Interviewer: The target is a gene transfer agent protein from Alphaproteobacteria: MSVSRELQTAILNALVADAGVGALVGDRIYDGMPSNGQYPCITVGPTDSFNEDLACVDARTETVQLDVWSRDQGRMGPCKDICDAVKDALHLADITLTQHALIRIRTGGIRVFRDADGITAHGVVTVEADLEEING

The starting nanobody, numbered sequentially along its chain, is: EVQLVESGGGLVQPGRSLTLSCAASGFIGGPDFMGWYRQAPGKQRELVAAIDNRKTYYADSVKGRFTISRDNAKNSIYLQMNSLRPEDTALYYCARHELSPLLKVKLVWGQGTQVTVSS

Structure prediction before any mutation:
């Protein structure tokens, strides 16, 4: 399993384990939006990887996009609340990978806006993980 | 393979208390989320209280009256229900999140225990 997939799985597990997130979205935390997806929900999106240096070993930054979706007649407050719960869940997450040490994890940014339909709020939470390889 | 068994339900008068218990057995791994849900006749199942290894959450309708707690040595959670009202009458379910190898989130449910609050 790639480190990107391991990280995605670990982030999903941290969100699923969190009582704050669960109170707001229940079990509606998806690896991609299913055809029968319900609101409010969180979807765990694609990852991007960046190598960070020339002279040192095997450090990289992984970025995962989380999408938060809510419908309350276009009100963005509920979506912002879910994004805050996600940030709190990841702040305390205990993430273990097979071939990398987690140096740190943080939310790189939270953006919330209303979709063109006027009723759906969409939050984008960017999660950044700094990793160092521990197995040769 | 996780099994959840609820107990402690019953018939009580308004203003009284009950304690619900939920014991987990089988292989217990994965996410730490556990919760109490309830379903009154003709209504949707709703989250009442939830607990993980760090914090607790309560529905507004039960804040200040209900307390969720966990005993990790017994793999159990509890719901202390004080100042019970007729509108608390429902079938109460214990639930736990699981994450499948295919990254599908699901809730594993117990059988439920009936709480009836009436004069």
């Amino acid at each position: 399993m790639s480190v990107s997939r391991e990280l995605q799985t670990a982030i999903l597990n941290a969100l699923v384990a969190d009582a704050g997130v669960g109170a707001l979205v229940g079990d509606r935390i998806y690896d991609g939006m299913p055809s029968n997806g319900q609101y409010p929900c969180i979807t765990v999106g694609p990852t991007d990887s960046f190598n960070e240096d020339l002279a040192c070993v095997d450090a990289r930054t992984e970025t995962v996009q989380l999408d938060v979706w809510s419908r309350d007649q276009g009100r963005m407050g509920p979506c912002k609340d879910i994004c805050d719960a996600v940030k709190d869940a990841l702040h305390l997450a205990d993430i273990t990978l097979t071939q990398h040490a987690l140096i740190r994890i943080r939310t790189g940014g939270i953006r919330v806006f209303r979709d063109a339909d006027g009723i759906t709020a969409h939050g984008v939470v960017t999660v950044e993980a700094d990793l160092e390889e521990i197995n040769g | 393979e996780v099994q959840l068994v609820e107990s402690g339900g019953g018939l009580v008068q308004p203003g009284r208390s009950l304690t619900l218990s939920c014991a987990a057995s089988g292989f217990i791994g994965g996410p730490d989320f556990m919760g109490w849900y309830r379903q009154a006749p003709g209504k949707q199942r709703e989250l009442v209280a939830a607990i993980d290894n760090r914090k607790t959450y309560y529905a507004d309708s039960v804040k200040g009256r209900f307390t969720i707690s966990r005993d990790n040595a017994k793999n159990s959670i509890y719901l202390q229900m004080n100042s019970l009202r007729p509108e608390d009458t429902a079938l109460y379910y214990c639930a736990r999140h699981e994450l499948s190898p295919l990254l599908k989130v699901k809730l594993v449910w117990g059988q439920g225990t009936q709480v009836t609050v009436s004069s």

Designer: Every structure and binding outcome here is a prediction from a modeled interface, not a measurement.

Interviewer: The first step changes binder proline 31 to isoleucine and tyrosine 57 to threonine. The proline rests on target Val16 and Ala17, the tyrosine on target Ala23. Does the pair weaken predicted binding?

Designer: Yes, severely, so the starting design remains our reference, the best so far. No reliable bound arrangement emerges. Threonine may be too short to reach target Ala23, but the two effects can't be separated.

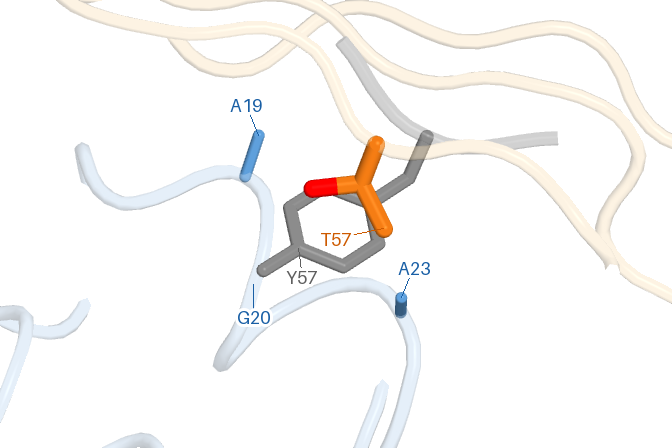
Binder tyrosine 57 (old side chain, gray) to threonine (new, orange), with target Ala19, Gly20 and Ala23 in blue. In every panel, a dashed line is a polar contact in that particular model; the text follows the consensus of the predictions, so the two can differ.

Interviewer: Binder Leu99, in CDR3, lies against target Leu12 and Asn13. Judge leucine 99 to isoleucine: does predicted binding drop?

Designer: No, it holds about steady, and the reference stays. Isoleucine touches target Asn13 and Val16, while binder Arg54 loses its hydrogen bond to the backbone of target Leu92. The helix seems to accept either hydrophobic shape.

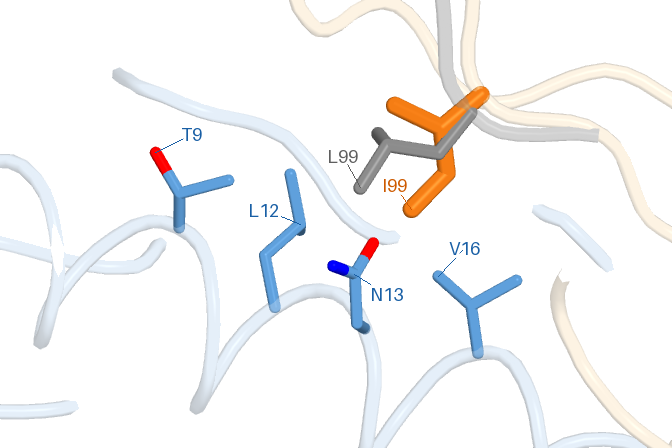
Binder leucine 99 to isoleucine, with target Leu12, Asn13 and Val16.

Interviewer: Binder Lys55, in CDR2, forms a salt bridge with target Asp18. Is predicted binding better after lysine 55 to aspartate, or not?

Designer: It's far worse, with no dependable placement on the target, so lysine stays. The substitution probably turns an attraction into repulsion between two carboxylates.

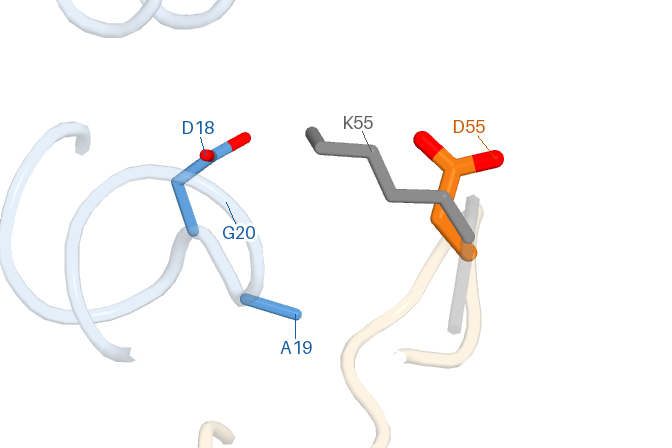
Binder lysine 55 to aspartate, with target Asp18, Ala19 and Gly20.

Interviewer: Binder Asp32 grazes target Ala17, and binder Val105 nestles against target Val16, Asp27 and Ile29. Do aspartate 32 to valine and valine 105 to histidine weaken modeled binding?

Designer: Yes, greatly, and both are discarded. The model can't settle on a complex. A larger, polar histidine may fit poorly between target Val16 and Ile29, though the other substitution could contribute.

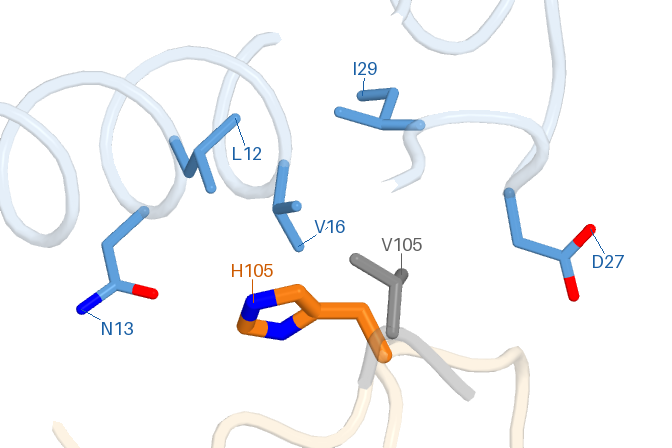
Binder valine 105 to histidine, with target Val16, Asp27 and Ile29.

Interviewer: Binder Phe33, in CDR1, covers target Ala17, Ala19 and Gly22. Judge phenylalanine 33 to arginine: does computed binding drop?

Designer: Yes, it drops steeply, leaving no credible pose, and the reference stands. Those small target residues probably offer a shallow, nonpolar surface that suits a flat ring better than a flexible, charged chain.

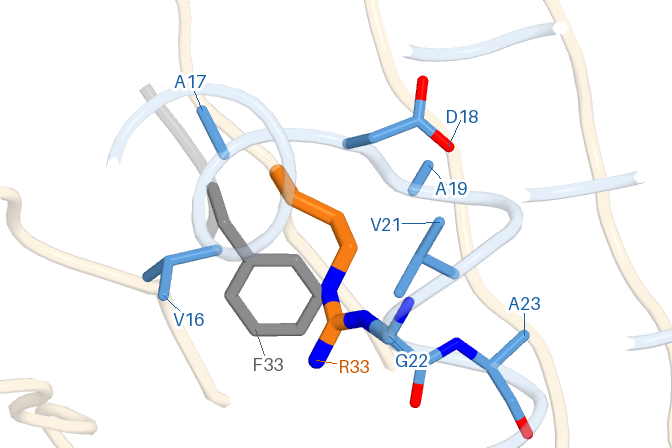
Binder phenylalanine 33 to arginine, with target Ala17, Ala19 and Gly22.

Interviewer: Binder Lys106 only brushes target Asp27. Is predicted binding better after lysine 106 to serine, or not?

Designer: Better, yes, and this becomes the reference. Serine makes the same marginal contact, so the contacts don't explain the gain.

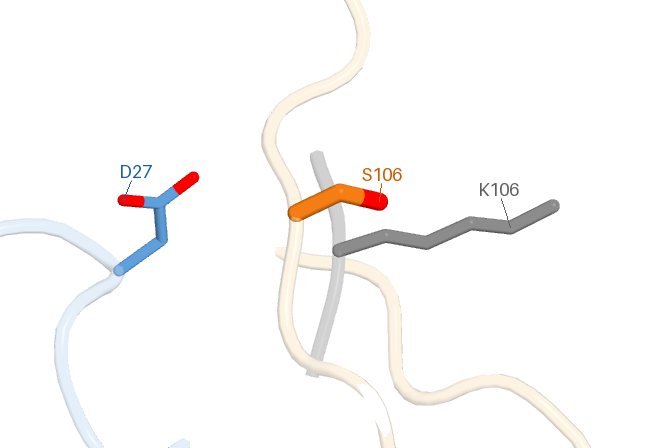
Binder lysine 106 to serine, with target Asp27.

Interviewer: This step changes binder phenylalanine 33 to tyrosine and histidine 97 to leucine. The ring covers target Ala17, Ala19 and Gly22; the histidine touches target Val16 and hydrogen-bonds to its backbone. Does the pair weaken predicted binding?

Designer: No, it strengthens it greatly, and both enter the reference. Tyrosine covers the same patch. Leucine gives up the hydrogen bond but lies against target Val16 and Asp27, and the backbone of binder Leu107 gains a hydrogen bond to that aspartate. A closer fit may outweigh the lost bond, though neither substitution is tested alone here.

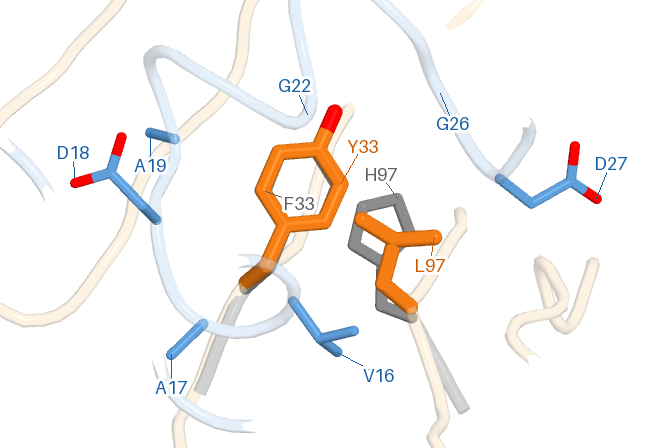
Binder phenylalanine 33 to tyrosine and histidine 97 to leucine, with target Val16, Ala19, Gly22 and Asp27.

Interviewer: Binder Ile51 skims target Ala19. Binder Asp52 touches that alanine and hydrogen-bonds to its backbone, but sits near the like charge of target Asp18. Judge isoleucine 51 to leucine with aspartate 52 to phenylalanine: does modeled binding drop?

Designer: Yes, sharply, and neither is kept. No trustworthy complex appears. Losing the hydrogen bond and adding a bulky ring may cost more than removing the repulsion saves, but the leucine could also matter.

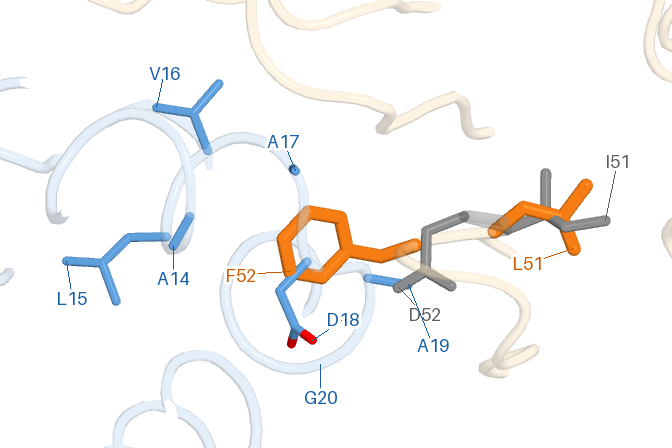
Binder isoleucine 51 to leucine and aspartate 52 to phenylalanine, laid onto the earlier design's pose, with target Asp18 and Ala19.

Interviewer: Take binder tyrosine 33 to phenylalanine, over target Ala17, Ala19 and Gly22, with aspartate 52 to serine, at that same backbone hydrogen bond. Is predicted binding better, or not?

Designer: It's worse, so the reference stays. Phenylalanine keeps the ring's contacts, but serine only grazes target Ala17, Asp18 and Ala19, without the hydrogen bond. Binder Lys55 gains packing against target Asp18, while binder Arg54 loses packing against target Leu92. The missing bond is a plausible cause, though it isn't isolated.

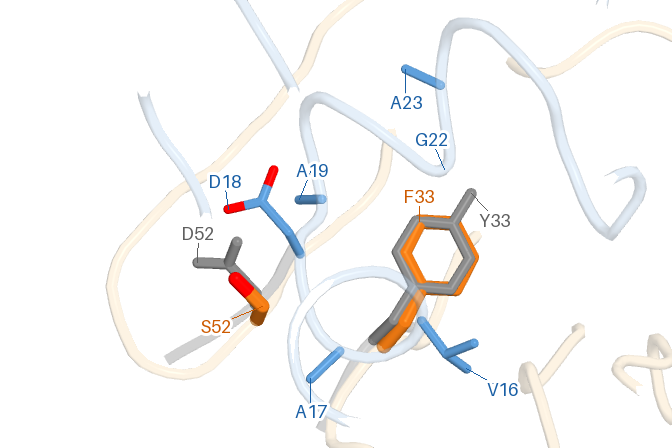
Binder tyrosine 33 to phenylalanine and aspartate 52 to serine, with target Ala17, Asp18, Ala19 and Gly22.

Interviewer: Binder Arg54 leans on target Leu92 and hydrogen-bonds to its backbone; binder Leu99 meets target Leu12 and Asn13. Do arginine 54 to tryptophan and leucine 99 to isoleucine weaken computed binding?

Designer: Yes, badly, with no convincing pose, and both are dropped. The isoleucine alone is about neutral in the starting design, so suspicion falls on tryptophan, whose rigid double ring may not fit beside target Leu92.

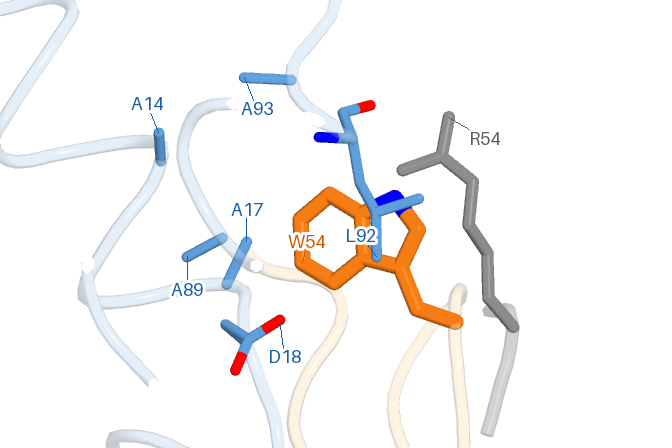
Binder arginine 54 to tryptophan, laid onto the earlier design's pose, with target Ala89, Leu92 and Ala93.

Interviewer: Binder Pro31 rests on target Ala17, which binder Asp32 just brushes. Judge proline 31 to isoleucine with aspartate 32 to asparagine: does predicted binding drop?

Designer: No, it climbs, and both join the reference. Both new residues only graze target Ala17, the asparagine also Val16. The gains lie elsewhere: binder Tyr33 makes a backbone-to-backbone hydrogen bond with target Val16 and touches target Asp18, and binder Leu103 reaches target Gln8. Removing a rigid proline and a charge may let CDR1 settle differently. This also makes threonine 57 the likelier problem in the first step.

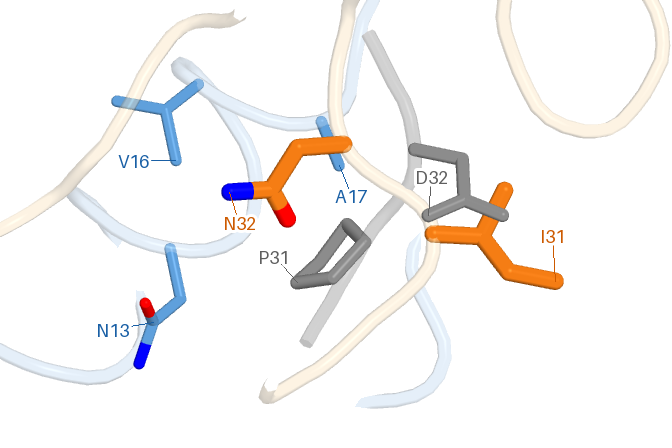
Binder proline 31 to isoleucine and aspartate 32 to asparagine, with target Asn13, Val16 and Ala17.

Interviewer: Binder Tyr33 now covers target Asp18, Ala19 and Gly22, while binder Lys104 has no consistent contact. Is modeled binding better after tyrosine 33 to phenylalanine and lysine 104 to arginine, or not?

Designer: Not better; it's essentially unchanged, and the reference stays. Phenylalanine keeps the packing and backbone bond, and arginine finds no lasting partner. Binder Leu97 loses contact with target Gly26, apparently at little cost.

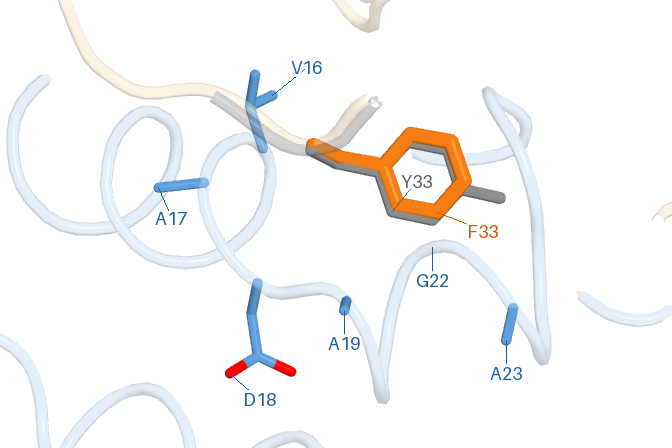
Binder tyrosine 33 to phenylalanine, with target Val16, Asp18, Ala19 and Gly22.

Interviewer: Binder Asp52 touches target Asp18 and bonds to the backbone of target Ala19; binder Val105 sits against target Val16, Asp27 and Ile29. Do aspartate 52 to serine and valine 105 to leucine weaken predicted binding?

Designer: Yes, drastically, and neither is kept. The binder has no reliable placement. Serine probably forfeits the hydrogen bond again, and since the earlier serine variant still docks, the longer leucine may add crowding.

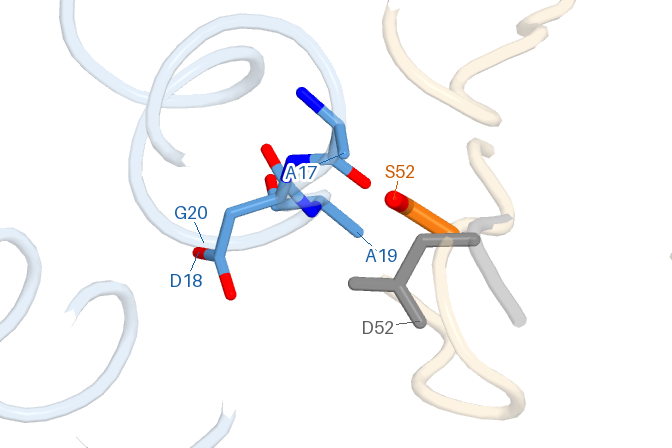
Binder aspartate 52 to serine, laid onto the earlier design's pose, with target Asp18 and Ala19.

Interviewer: Binder Arg54 holds target Leu92, and binder Leu107 lies against target Asp27, bonding to it through its own backbone. Judge arginine 54 to tyrosine with leucine 107 to histidine: does computed binding drop?

Designer: Yes, it drops, so the reference stands. Tyrosine keeps both the packing and the hydrogen bond at target Leu92. Histidine touches target Gly26 and Asp27 and hydrogen-bonds to the latter. However, binder Tyr33 loses its backbone bond to target Val16 while gaining contact with target Ala17. The pair may shift how the binder sits.

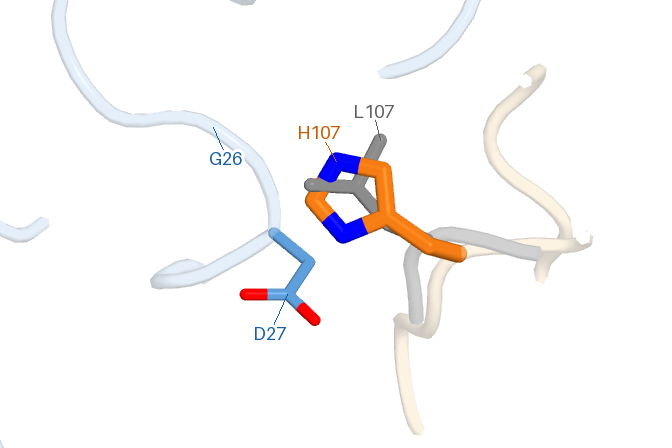
Binder leucine 107 to histidine, with target Gly26 and Asp27.

Interviewer: In the reference, binder Tyr33 bonds to target Val16 and covers target Asp18, Ala19 and Gly22. Is predicted binding better after tyrosine 33 to phenylalanine alone, or not?

Designer: Not better; it's about the same, and tyrosine stays. The backbone bond and the contacts with target Ala19 and Gly22 survive. Packing against target Asp18 goes, as does binder Leu97's contact with target Gly26. The hydroxyl seems dispensable, which points to binder Leu97 for the earlier large gain, although the surrounding sequence now differs.

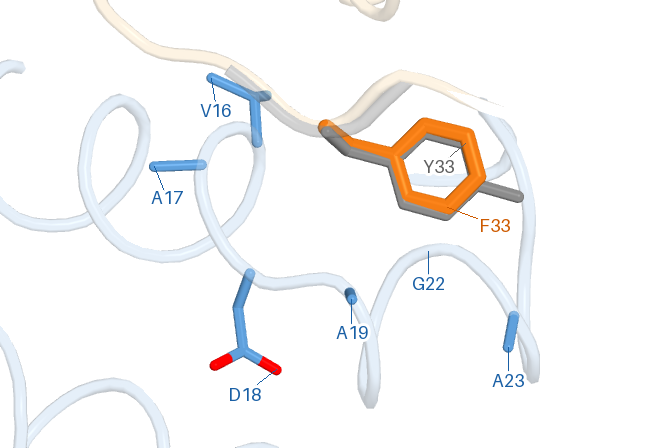
Binder tyrosine 33 to phenylalanine, with target Val16, Asp18, Ala19 and Gly22.

Interviewer: Binder Asn32 skims target Val16 and Ala17, and binder Ser106 skims target Asp27. Do asparagine 32 to phenylalanine and serine 106 to lysine weaken modeled binding?

Designer: Yes, they do, and neither is kept. Phenylalanine only brushes target Ala17, and lysine target Asp27. Binder Tyr33 loses its bond to target Val16 and its contact with target Asp18, and binder Leu103 leaves target Gln8. Restoring lysine may undo its earlier replacement's benefit, and the ring may disturb CDR1, but their shares are unclear.

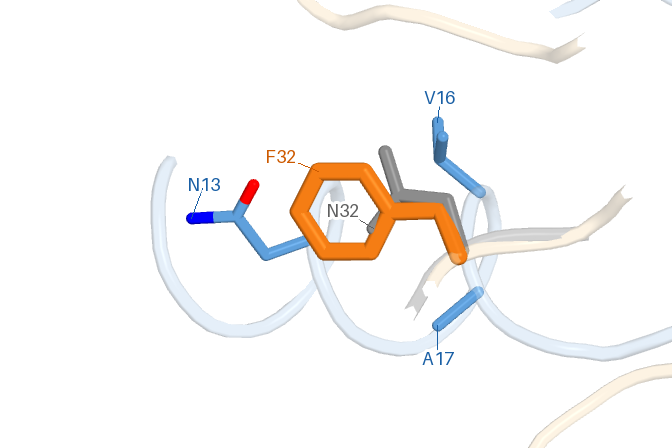
Binder asparagine 32 to phenylalanine, with target Asn13, Val16 and Ala17.

Interviewer: Which design is best overall?

Designer: The one carrying Ile31, Asn32, Tyr33, Leu97 and Ser106. Its interface is confidently modeled, and it is predicted to bind far better than the start: EVQLVESGGGLVQPGRSLTLSCAASGFIGGINYMGWYRQAPGKQRELVAAIDNRKTYYADSVKGRFTISRDNAKNSIYLQMNSLRPEDTALYYCARLELSPLLKVSLVWGQGTQVTVSS

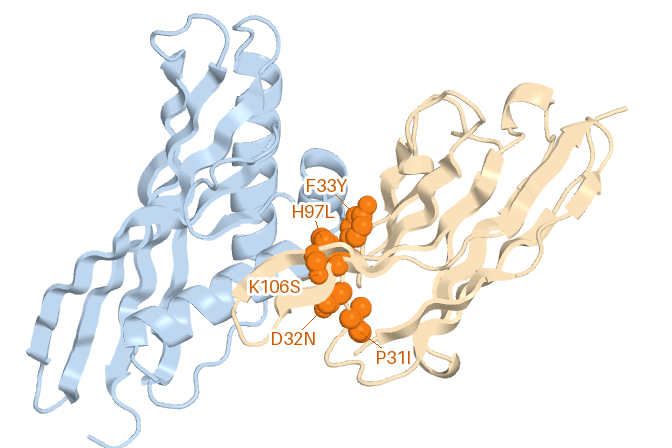
The whole final complex, target pale blue and binder pale orange, with side chains that differ from the start as orange spheres.

Interviewer: What does this target want from a binder?

Designer: The predictions favor nonpolar cover for its helices, secured by hydrogen bonds to its backbone. Binder position 33 suits an aromatic ring, tyrosine or phenylalanine, over target Ala19 and Gly22, with its backbone bonded to target Val16. Binder Leu97 and the compact Val105 gather around target Val16 and Asp27, and position 99 accepts leucine or isoleucine. Binder Leu103 lies along target Gln8, Thr9 and Leu12, while binder Leu47 and Tyr57 cover target Ala23, though those two leucines go untested.

For polar contacts, the predictions favor binder Lys55 opposite target Asp18, and binder Asp52 bonded to target Ala19 despite the nearby negative charge. They also favor keeping binder Arg54 at target Leu92 and binder Leu107 at target Asp27. Positions at the edge deserve attention too, since binder Ser106 and the Ile31 and Asn32 pair help with little direct contact.

The clearest things to avoid in the binder are aspartate at 55 and arginine at 33. Larger side chains at 105, tryptophan at 54, threonine at 57 and replacements for Asp52 also look unfavorable, though that evidence comes only from paired substitutions.